Designing a minibinder against D-ribose pyranase

The binder covers a patch of D-ribose pyranase from Aeromonas salmonicida where short helices meet a strand and neighbouring loops. Charged, polar and nonpolar side chains lie close together on this surface.

Target sequence: MKRGVLLNAPLSALVAQMGHTDEITVCDAGLPIPAGPERIDLALMAGTPNLQTVLKALLTDLVVEKVIMASEIKLISPDTHQALLDQIETHSLEQGKPIAIEYCLHEEFKTRSRQSKAIVRSGEITPYANLILCAGVAF

Starting binder, 79 residues: QLTREEEMRIKFEEFLEYLRENHPDLVSRISEKNIEELFRLIFYDEYGDDSYFDSEKFMESFLKSLVSVADAQEYGFRQ

In silico complex, binder last:
């Protein structure tokens, strides 16, 4: 079997193909997914896998330079927002490079997600629990 | 001339008056307190430096945000 944290075949291929400034959207179960990006649907049932579990798997093999979230998360889902900030900070320390955090309106977030290489759907049911990962470089 | 906070408040009062006249259902569903807090968060996220404030474009996007927030508060997710 494959070693390590990330076992999922399409996610492994996606991470291996990410170039500098390429984007991945990781979303809740309800985010509209447009045509264009590769749709990677990991949702099994409501809540499973949650967003942070999917994010943990992706981050194990990905250098991230920027994360984009919808501003609405700060008001509507503050506990989830803080948990994501903590997870991003942990990854920043692990990879040895800062991660910029950017916010935009949810409508702008949806428009921006059309530029993603892939959109990874989780089973997350918390409102606005979505983020766009902007790939950095290891060197 | 105007501080960024003064500009935010003037623009918020204009939008709130528009919402009361044209979208009283959204004002009722979300509350004026939460509309103000959301407007403040988005205003500073989008226009927190010397960015130009396009009131018309912002109004359209903010109305969509309010519909999404109202749905999230009632159904636990958004569109």
């Amino acid at each position: 079997m494959k070693r390590g944290v990330l076992l999922n075949a399409p996610l492994s291929a996606l991470v291996a193909q990410m170039g500098h400034t390429d984007e991945i959207t990781v979303c809740d179960a309800g985010l509209p997914i447009p045509a264009g990006p590769e749709r990677i649907d990991l949702a099994l049932m409501a809540g499973t896998p949650n967003l942070q579990t999917v994010l943990k798997a992706l981050l194990t093999d990905l250098v991230v330079e920027k994360v984009i979230m919808a501003s609405e998360i700060k008001l509507i889902s503050p506990d989830t927002h803080q948990a994501l900030l903590d997870q991003i900070e942990t990854h920043s320390l692990e990879q040895g490079k800062p991660i910029a955090i950017e916010y935009c309106l949810h409508e702008e977030f949806k428009t921006r997600s059309r530029q993603s290489k892939a959109i990874v759907r989780s089973g997350e049911i918390t409102p606005y629990a979505n983020l766009i990962l902007c790939a950095g470089v290891a060197f | 001339q105007l501080t960024r906070e003064e500009e935010m408040r003037i623009k918020f009062e204009e939008f709130l008056e528009y919402l009361r006249e044209n979208h009283p259902d959204l004002v009722s569903r979300i509350s004026e307190k939460n509309i103000e807090e959301l407007f403040r968060l988005i205003f500073y996220d989008e226009y927190g430096d010397d960015s130009y404030f396009d009131s018309e474009k912002f109004m359209e996007s903010f109305l969509k945000s309010l519909v999404s927030v109202a749905d999230a508060q009632e159904y636990g997710f958004r569109q």

All structures and outcomes here are computed, so experiments could tell a different story about binding. Each candidate is made from the current lead, initially the starting binder, and compared with it. Every change is in the binder.

1. The first candidate is p.Leu38Arg + p.Arg78Ile. Leu38, in helix 3, rests against target Glu72 and Leu75. Arg78, in the terminal loop, forms a salt bridge with target Asp28, hydrogen-bonds to His106 and touches Leu31 and Tyr128. Does the pair help or hurt? Result: It hurts predicted binding greatly and is dropped. No reliable bound arrangement emerges. Placing a charge beside target Leu75 could be costly, as could losing the salt bridge, and this candidate cannot separate them.

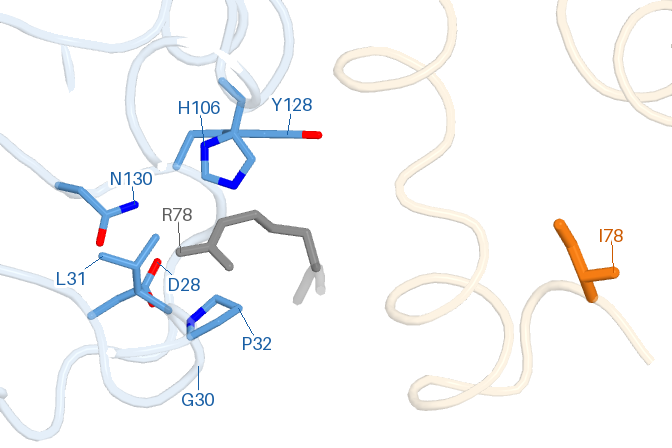
p.Arg78Ile laid onto the earlier design's pose near target Asp28, His106 and Tyr128, with the old side chain gray, the new one orange and target residues blue. Here and below, any dashes link polar atoms that lie close in one sampled model; the discussion ignores those that don't recur across predictions.

2. Tyr44, in helix 3, has no lasting target contact, while the binder's Ala72, in helix 4, sits against target Pro127. What's the verdict on p.Tyr44Phe + p.Ala72Val? Result: Neutral. Predicted binding is about the same, and the lead stays. Phe44 makes no lasting contact either, and Val72 still meets Pro127, suggesting room for a slightly larger group but little to gain from it.

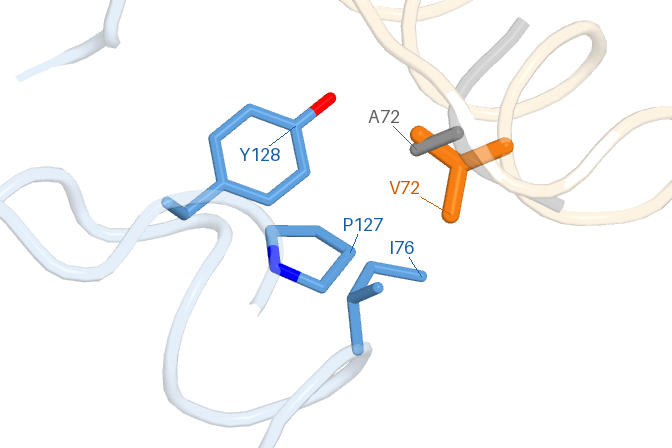
p.Ala72Val beside target Ile76, Pro127 and Tyr128.

3. Leu38 lies against target Glu72 and Leu75. Glu46, also in helix 3, touches target Cys104 and hydrogen-bonds to the Leu105 backbone, close to the like charge of Glu108. Any binding penalty from p.Leu38Lys + p.Glu46Asp? Result: Yes, a large predicted penalty, so the pair is discarded. The model cannot place this binder with confidence. A charge at 38 is again a suspect, though the shorter aspartate might also fail to reach its backbone partner.

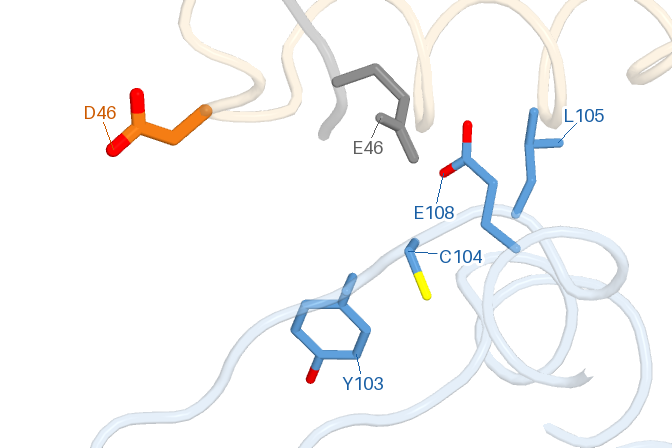
p.Glu46Asp laid onto the earlier design's pose near target Cys104, Leu105 and Glu108.

4. Leu41, in helix 3, leans on target Lys74. Plainly put, does p.Leu41Ile help or harm? Result: It helps predicted binding and becomes the current lead. Ile41 reaches target Ser71 and Leu75 as well as Lys74, and the binder's Val69 picks up a contact with target Glu72. Isoleucine branches nearer the backbone than leucine, which probably spreads the same nonpolar bulk more snugly across this target helix.

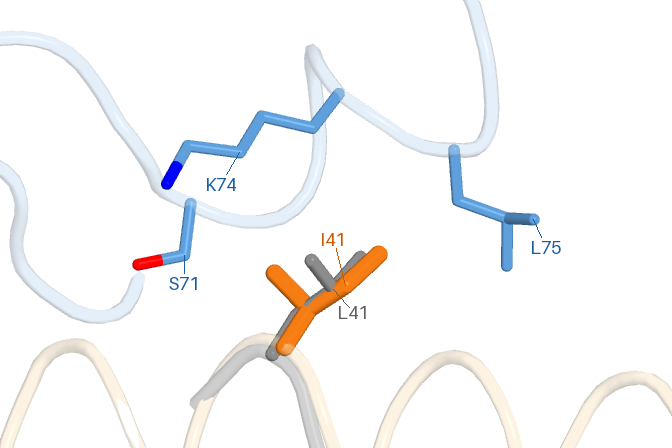
p.Leu41Ile beside target Ser71, Lys74 and Leu75.

5. Next door, Ile42 nestles against target Leu105. Does the reverse swap, p.Ile42Leu, give a binder at least as good as the current lead? Result: No, its predicted binding falls short, and Ile42 stays. Leu42 still touches Leu105, but the binder's Val69 loses target Glu72. The altered shape may shift how the helices sit. Even between isomers, the preferred side chain depends on its surroundings.

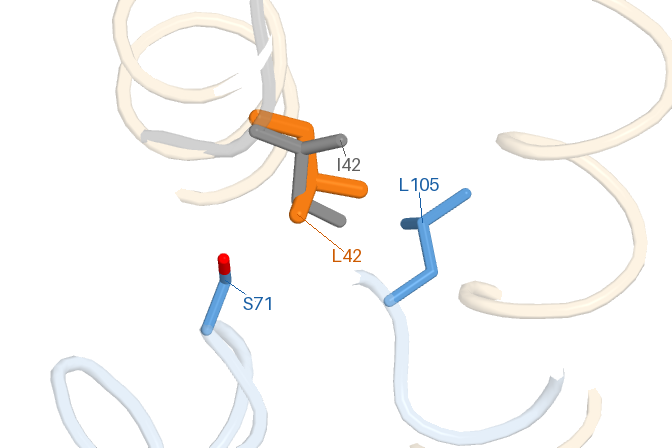
p.Ile42Leu beside target Ser71 and Leu105.

6. Asp45, in helix 3, hydrogen-bonds to target Ser71, forms a salt bridge with Lys74 and lies against Tyr103. True or false: p.Asp45Ile is predicted to bind less tightly than the current lead? Result: True, by a wide margin, and it is rejected. No dependable complex is found. Isoleucine offers neither a negative charge nor a side-chain hydrogen-bond acceptor, so it probably leaves the target's hydroxyl and amino groups without their partner.

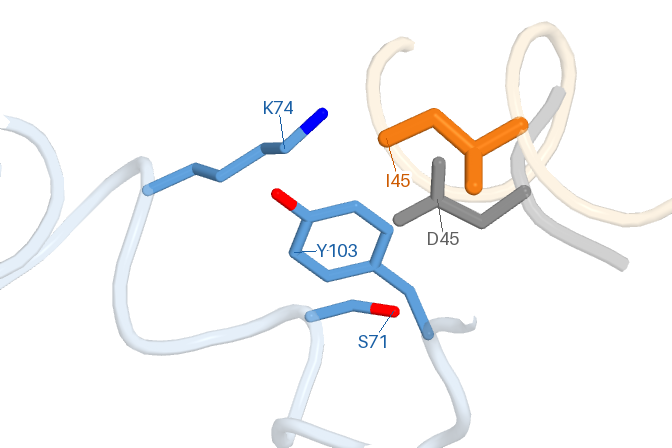
p.Asp45Ile with target Ser71, Lys74 and Tyr103.

7. Val69, in helix 4, touches target Glu72, Ile76 and Tyr128, and its backbone hydrogen-bonds to that tyrosine. Does p.Val69Ile help or hurt? Result: It hurts the prediction severely, so valine is kept. Ile69 retains its packing with Ile76 and Tyr128 but loses Glu72 and the hydrogen bond. Although binder Glu46 gains target Cys104, binder Ile41 and Ala72 part from target Leu75 and Pro127 respectively, and binder Ser68 loses its backbone bond to Tyr128. One extra carbon seems enough to push a tight interface out of alignment.

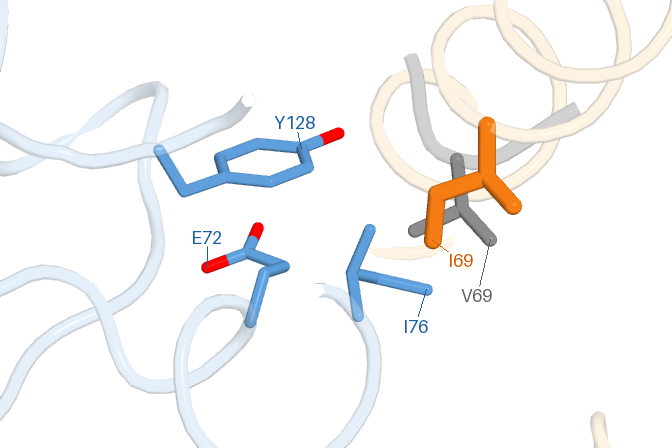
p.Val69Ile beside target Glu72, Ile76 and Tyr128.

8. In the current lead, Arg78 no longer holds any steady contact with the target, unlike in the starting model. What's the verdict on p.Arg78Ala? Result: Favourable. Predicted binding improves, and this is the new lead. Ala78 tucks against target His106 and Tyr128. A methyl group may settle beside these rings more readily than a long, flexible arginine. The original salt bridge thus looks dispensable, though isoleucine at this position remains untested on its own.

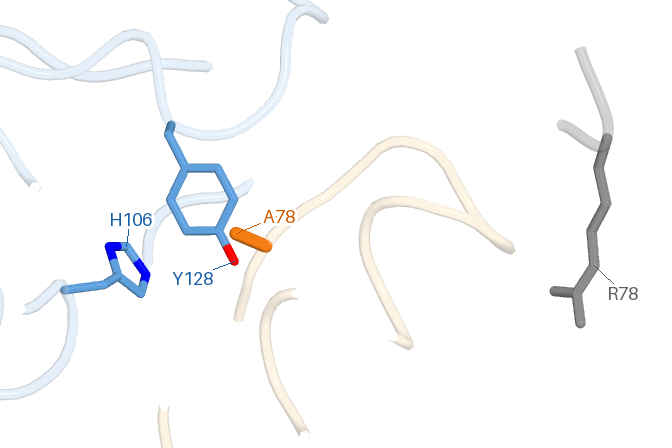
p.Arg78Ala beside target His106 and Tyr128, with the old binder laid onto the new pose.

9. Gln73, in helix 4, contacts target Ile76, and Phe77, in the terminal loop, contacts target Gly30 and Ile125. Any binding penalty from p.Gln73Leu + p.Phe77Met? Result: None; the model predicts a bonus, and both changes are carried forward. Leu73 stays on Ile76, while Met77 keeps Ile125 but not Gly30. Leucine plausibly suits a nonpolar partner better than glutamine does, and flexible methionine may adapt well to Ile125. Neither can be credited alone.

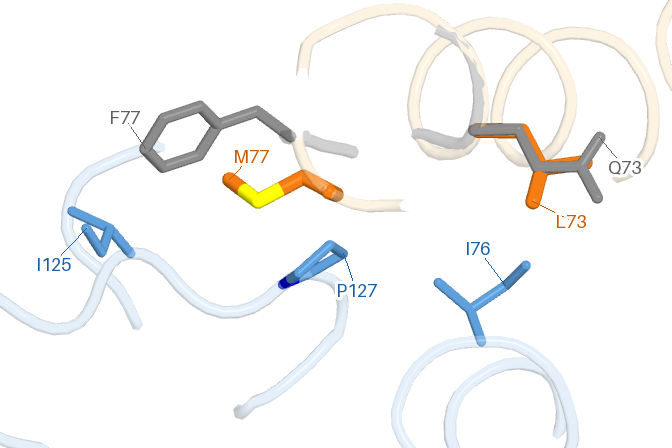
p.Gln73Leu + p.Phe77Met near target Ile76, Ile125 and Pro127, with the old binder laid onto the new pose.

10. Glu37, in helix 3, rests on target Leu75, and Ser65, in helix 4, hydrogen-bonds to target Glu72. In plain terms, does p.Glu37Gln + p.Ser65Trp help or harm? Result: It greatly harms predicted binding and is set aside. Gln37 keeps Leu75, while Trp65 still bonds to Glu72 and presses against it and target Leu105. The binder's tail gains contacts with target Ala29, Gly30 and Thr126. However, binder Leu38 loses target Glu72, and binder Ile41 loses target Ser71 and Lys74. The bulky ring may wedge helix 3 away, although a role for Gln37 cannot be excluded.

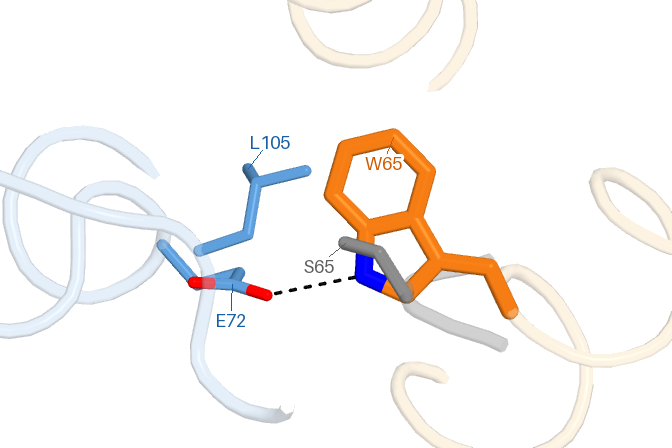
p.Ser65Trp beside target Glu72 and Leu105.

11. Glu46 now only grazes target Cys104 and Leu105, and Ser61, in helix 4, only brushes target Leu105 and Glu108. The bar is to match the current lead, so does p.Glu46Phe + p.Ser61Lys clear it? Result: Yes, it surpasses it in predicted binding and takes over as lead. Phe46 lies against Tyr103 and Cys104 on the target's strand, and Lys61 forms a salt bridge with Glu108. Aromatic packing, a complementary charge and the removal of an acid near Glu108 could all contribute, in unknown shares.

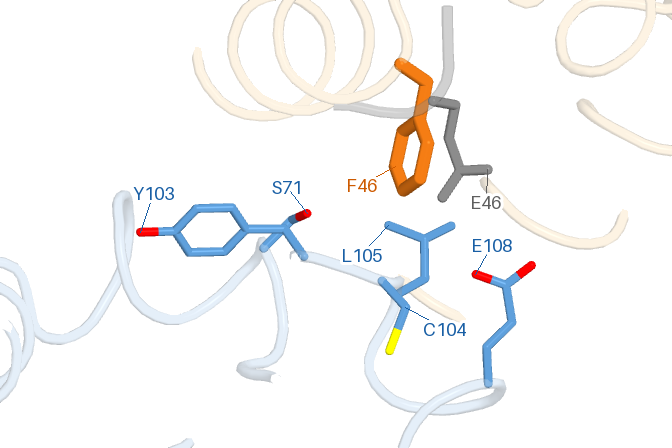
p.Glu46Phe near target Tyr103, Cys104, Leu105 and Glu108.

12. The binder's Ser28, in helix 2, has no persistent target contact. True or false: p.Ser28Ala binds less tightly in the model? Result: False; predicted binding is roughly equal, and the lead is unchanged. Ala28 is also clear of the target, which probably explains the indifference. Binder Phe46 loses target Tyr103 without evident cost.

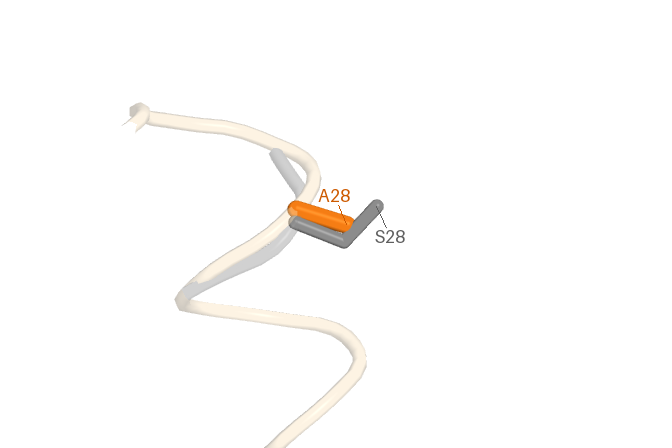
p.Ser28Ala, with no target residue close enough to be drawn.

13. Leu38 still sits against target Glu72 and Leu75. Does p.Leu38Glu help or hurt? Result: It hurts predicted binding, and leucine stays. Glu38 gives up that packing and brings its negative charge close to Glu72, while binder Lys61 gains a contact with target Leu105. Repulsion probably contributes, but candidates with arginine or lysine here also fared poorly, albeit alongside other changes. The simplest inference covering all of them is that this spot favors nonpolar packing over either charge.

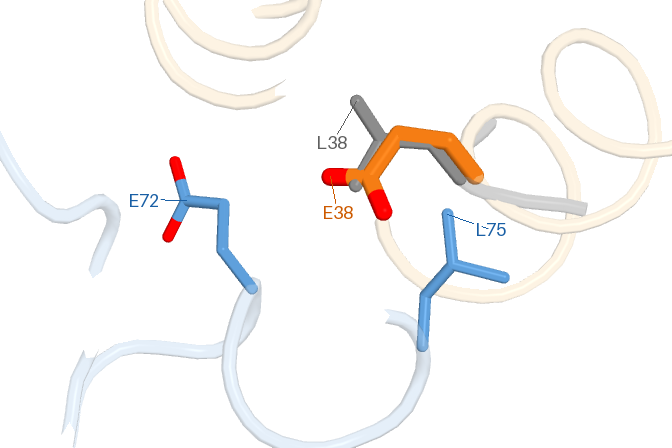
p.Leu38Glu beside target Glu72 and Leu75.

14. Ile41 spans target Ser71, Lys74 and Leu75. What's the verdict on p.Ile41Thr? Result: Unfavourable, with weaker predicted binding, so it is not adopted. Thr41 keeps Ser71 and Lys74 but misses Leu75. Threonine branches like isoleucine but is smaller and more polar. Since leucine also missed Leu75, this position seems to need both early branching and enough nonpolar reach.

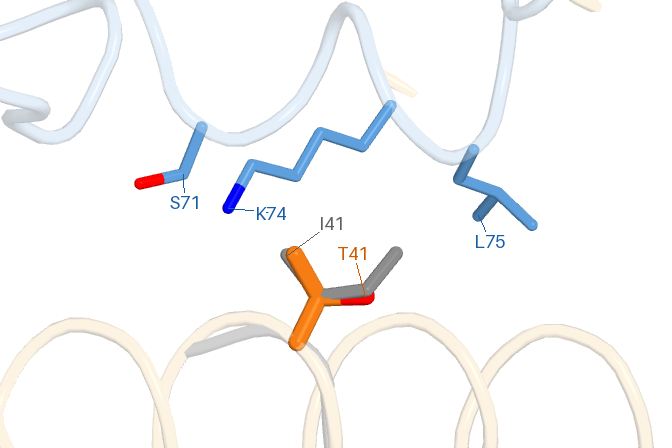
p.Ile41Thr beside target Ser71, Lys74 and Leu75.

15. Asp45 engages target Ser71, Lys74 and Tyr103, while Leu73 rests on target Ile76. Any binding penalty from p.Asp45Arg + p.Leu73Val? Result: Yes, a heavy one is predicted, and the lead stands. Arg45 leaves Ser71 and Lys74 for a salt bridge with target Glu102 and a hydrogen bond to the Tyr103 backbone. Val73 scarcely reaches Ile76. Binder Leu38 and Ile42 gain contacts, but Phe46 loses target Tyr103 and Cys104. Given the earlier result with isoleucine at 45, losing the aspartate is a likely cause, though the shorter valine may add to the cost.

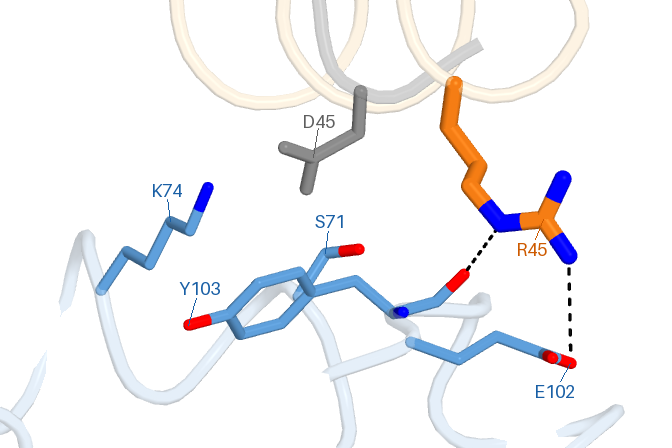
p.Asp45Arg among target Ser71, Lys74, Glu102 and Tyr103.

16. Asn34, in helix 3, just skims target Leu75, and Glu60, in helix 4, makes no regular target contact. Simply put, does p.Asn34Lys + p.Glu60Asp help or harm? Result: Neither, really. Predicted binding is about level, and the pair is not kept. Lys34 skims Leu75 in turn and Asp60 finds no partner, so both are probably too peripheral to matter much.

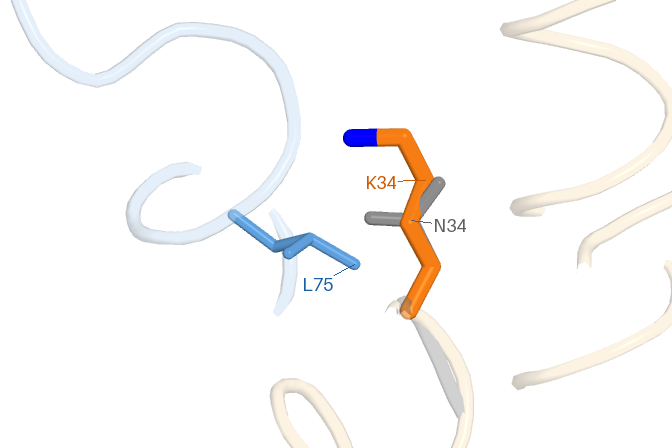
p.Asn34Lys near target Leu75.

17. Ile30, in helix 2, has no sustained contact with the target. Is p.Ile30Val at least as good as the current lead? Result: Yes, it roughly matches it in predicted binding, but does not replace it. Val30 likewise stays off the target, and trimming one carbon away from the interface appears to be tolerated.

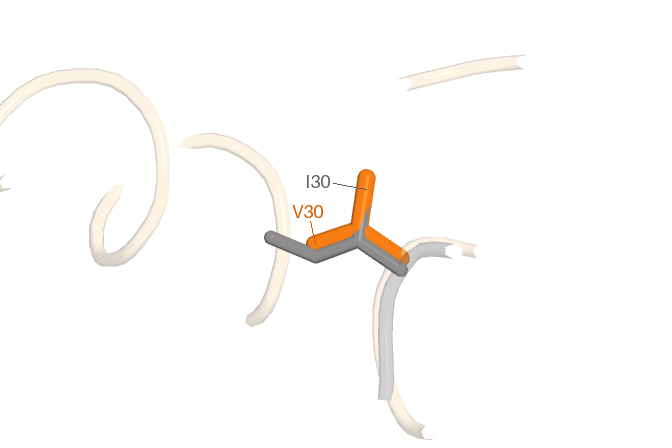
p.Ile30Val, with no target residue near enough to be drawn.

The best design overall is candidate 11, which carries p.Leu41Ile + p.Glu46Phe + p.Ser61Lys + p.Gln73Leu + p.Phe77Met + p.Arg78Ala. Its interface is modelled with confidence, and its predicted binding is far better than that of the starting binder.

Final sequence: QLTREEEMRIKFEEFLEYLRENHPDLVSRISEKNIEELFRIIFYDFYGDDSYFDSEKFMEKFLKSLVSVADALEYGMAQ

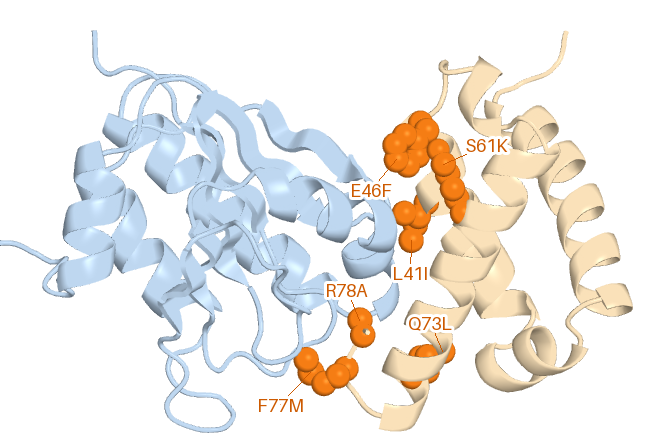
The whole final complex, with the target pale blue, the binder pale orange and side chains that differ from the start as orange spheres.

So what does this target want? Along binder helix 3, the predictions favor nonpolar side chains of particular shapes: leucine at 38 against target Glu72 and Leu75, isoleucine at 41 across Ser71, Lys74 and Leu75, and isoleucine at 42 on Leu105. Beside them, they strongly favor aspartate at 45, paired with target Ser71 and Lys74.

In binder helix 4, they favor valine at 69 against target Glu72 and Ile76, with hydrogen bonds from binder Ser68 and the Val69 backbone to target Tyr128. The favored design keeps a small serine at 65, bonded to target Glu72. In the tail, alanine at 78 suits target His106 and Tyr128. With support only as pairs, the predictions also favor binder Phe46 on the target strand together with Lys61 facing target Glu108, and binder Leu73 on target Ile76 together with Met77 on target Ile125.

They argue against a charge at binder position 38, threonine at 41, leucine at 42, loss of the acid at 45, and extra bulk at 69 and possibly 65. New contacts, even a salt bridge, do not make a design better in these models when they come at the expense of the central ones.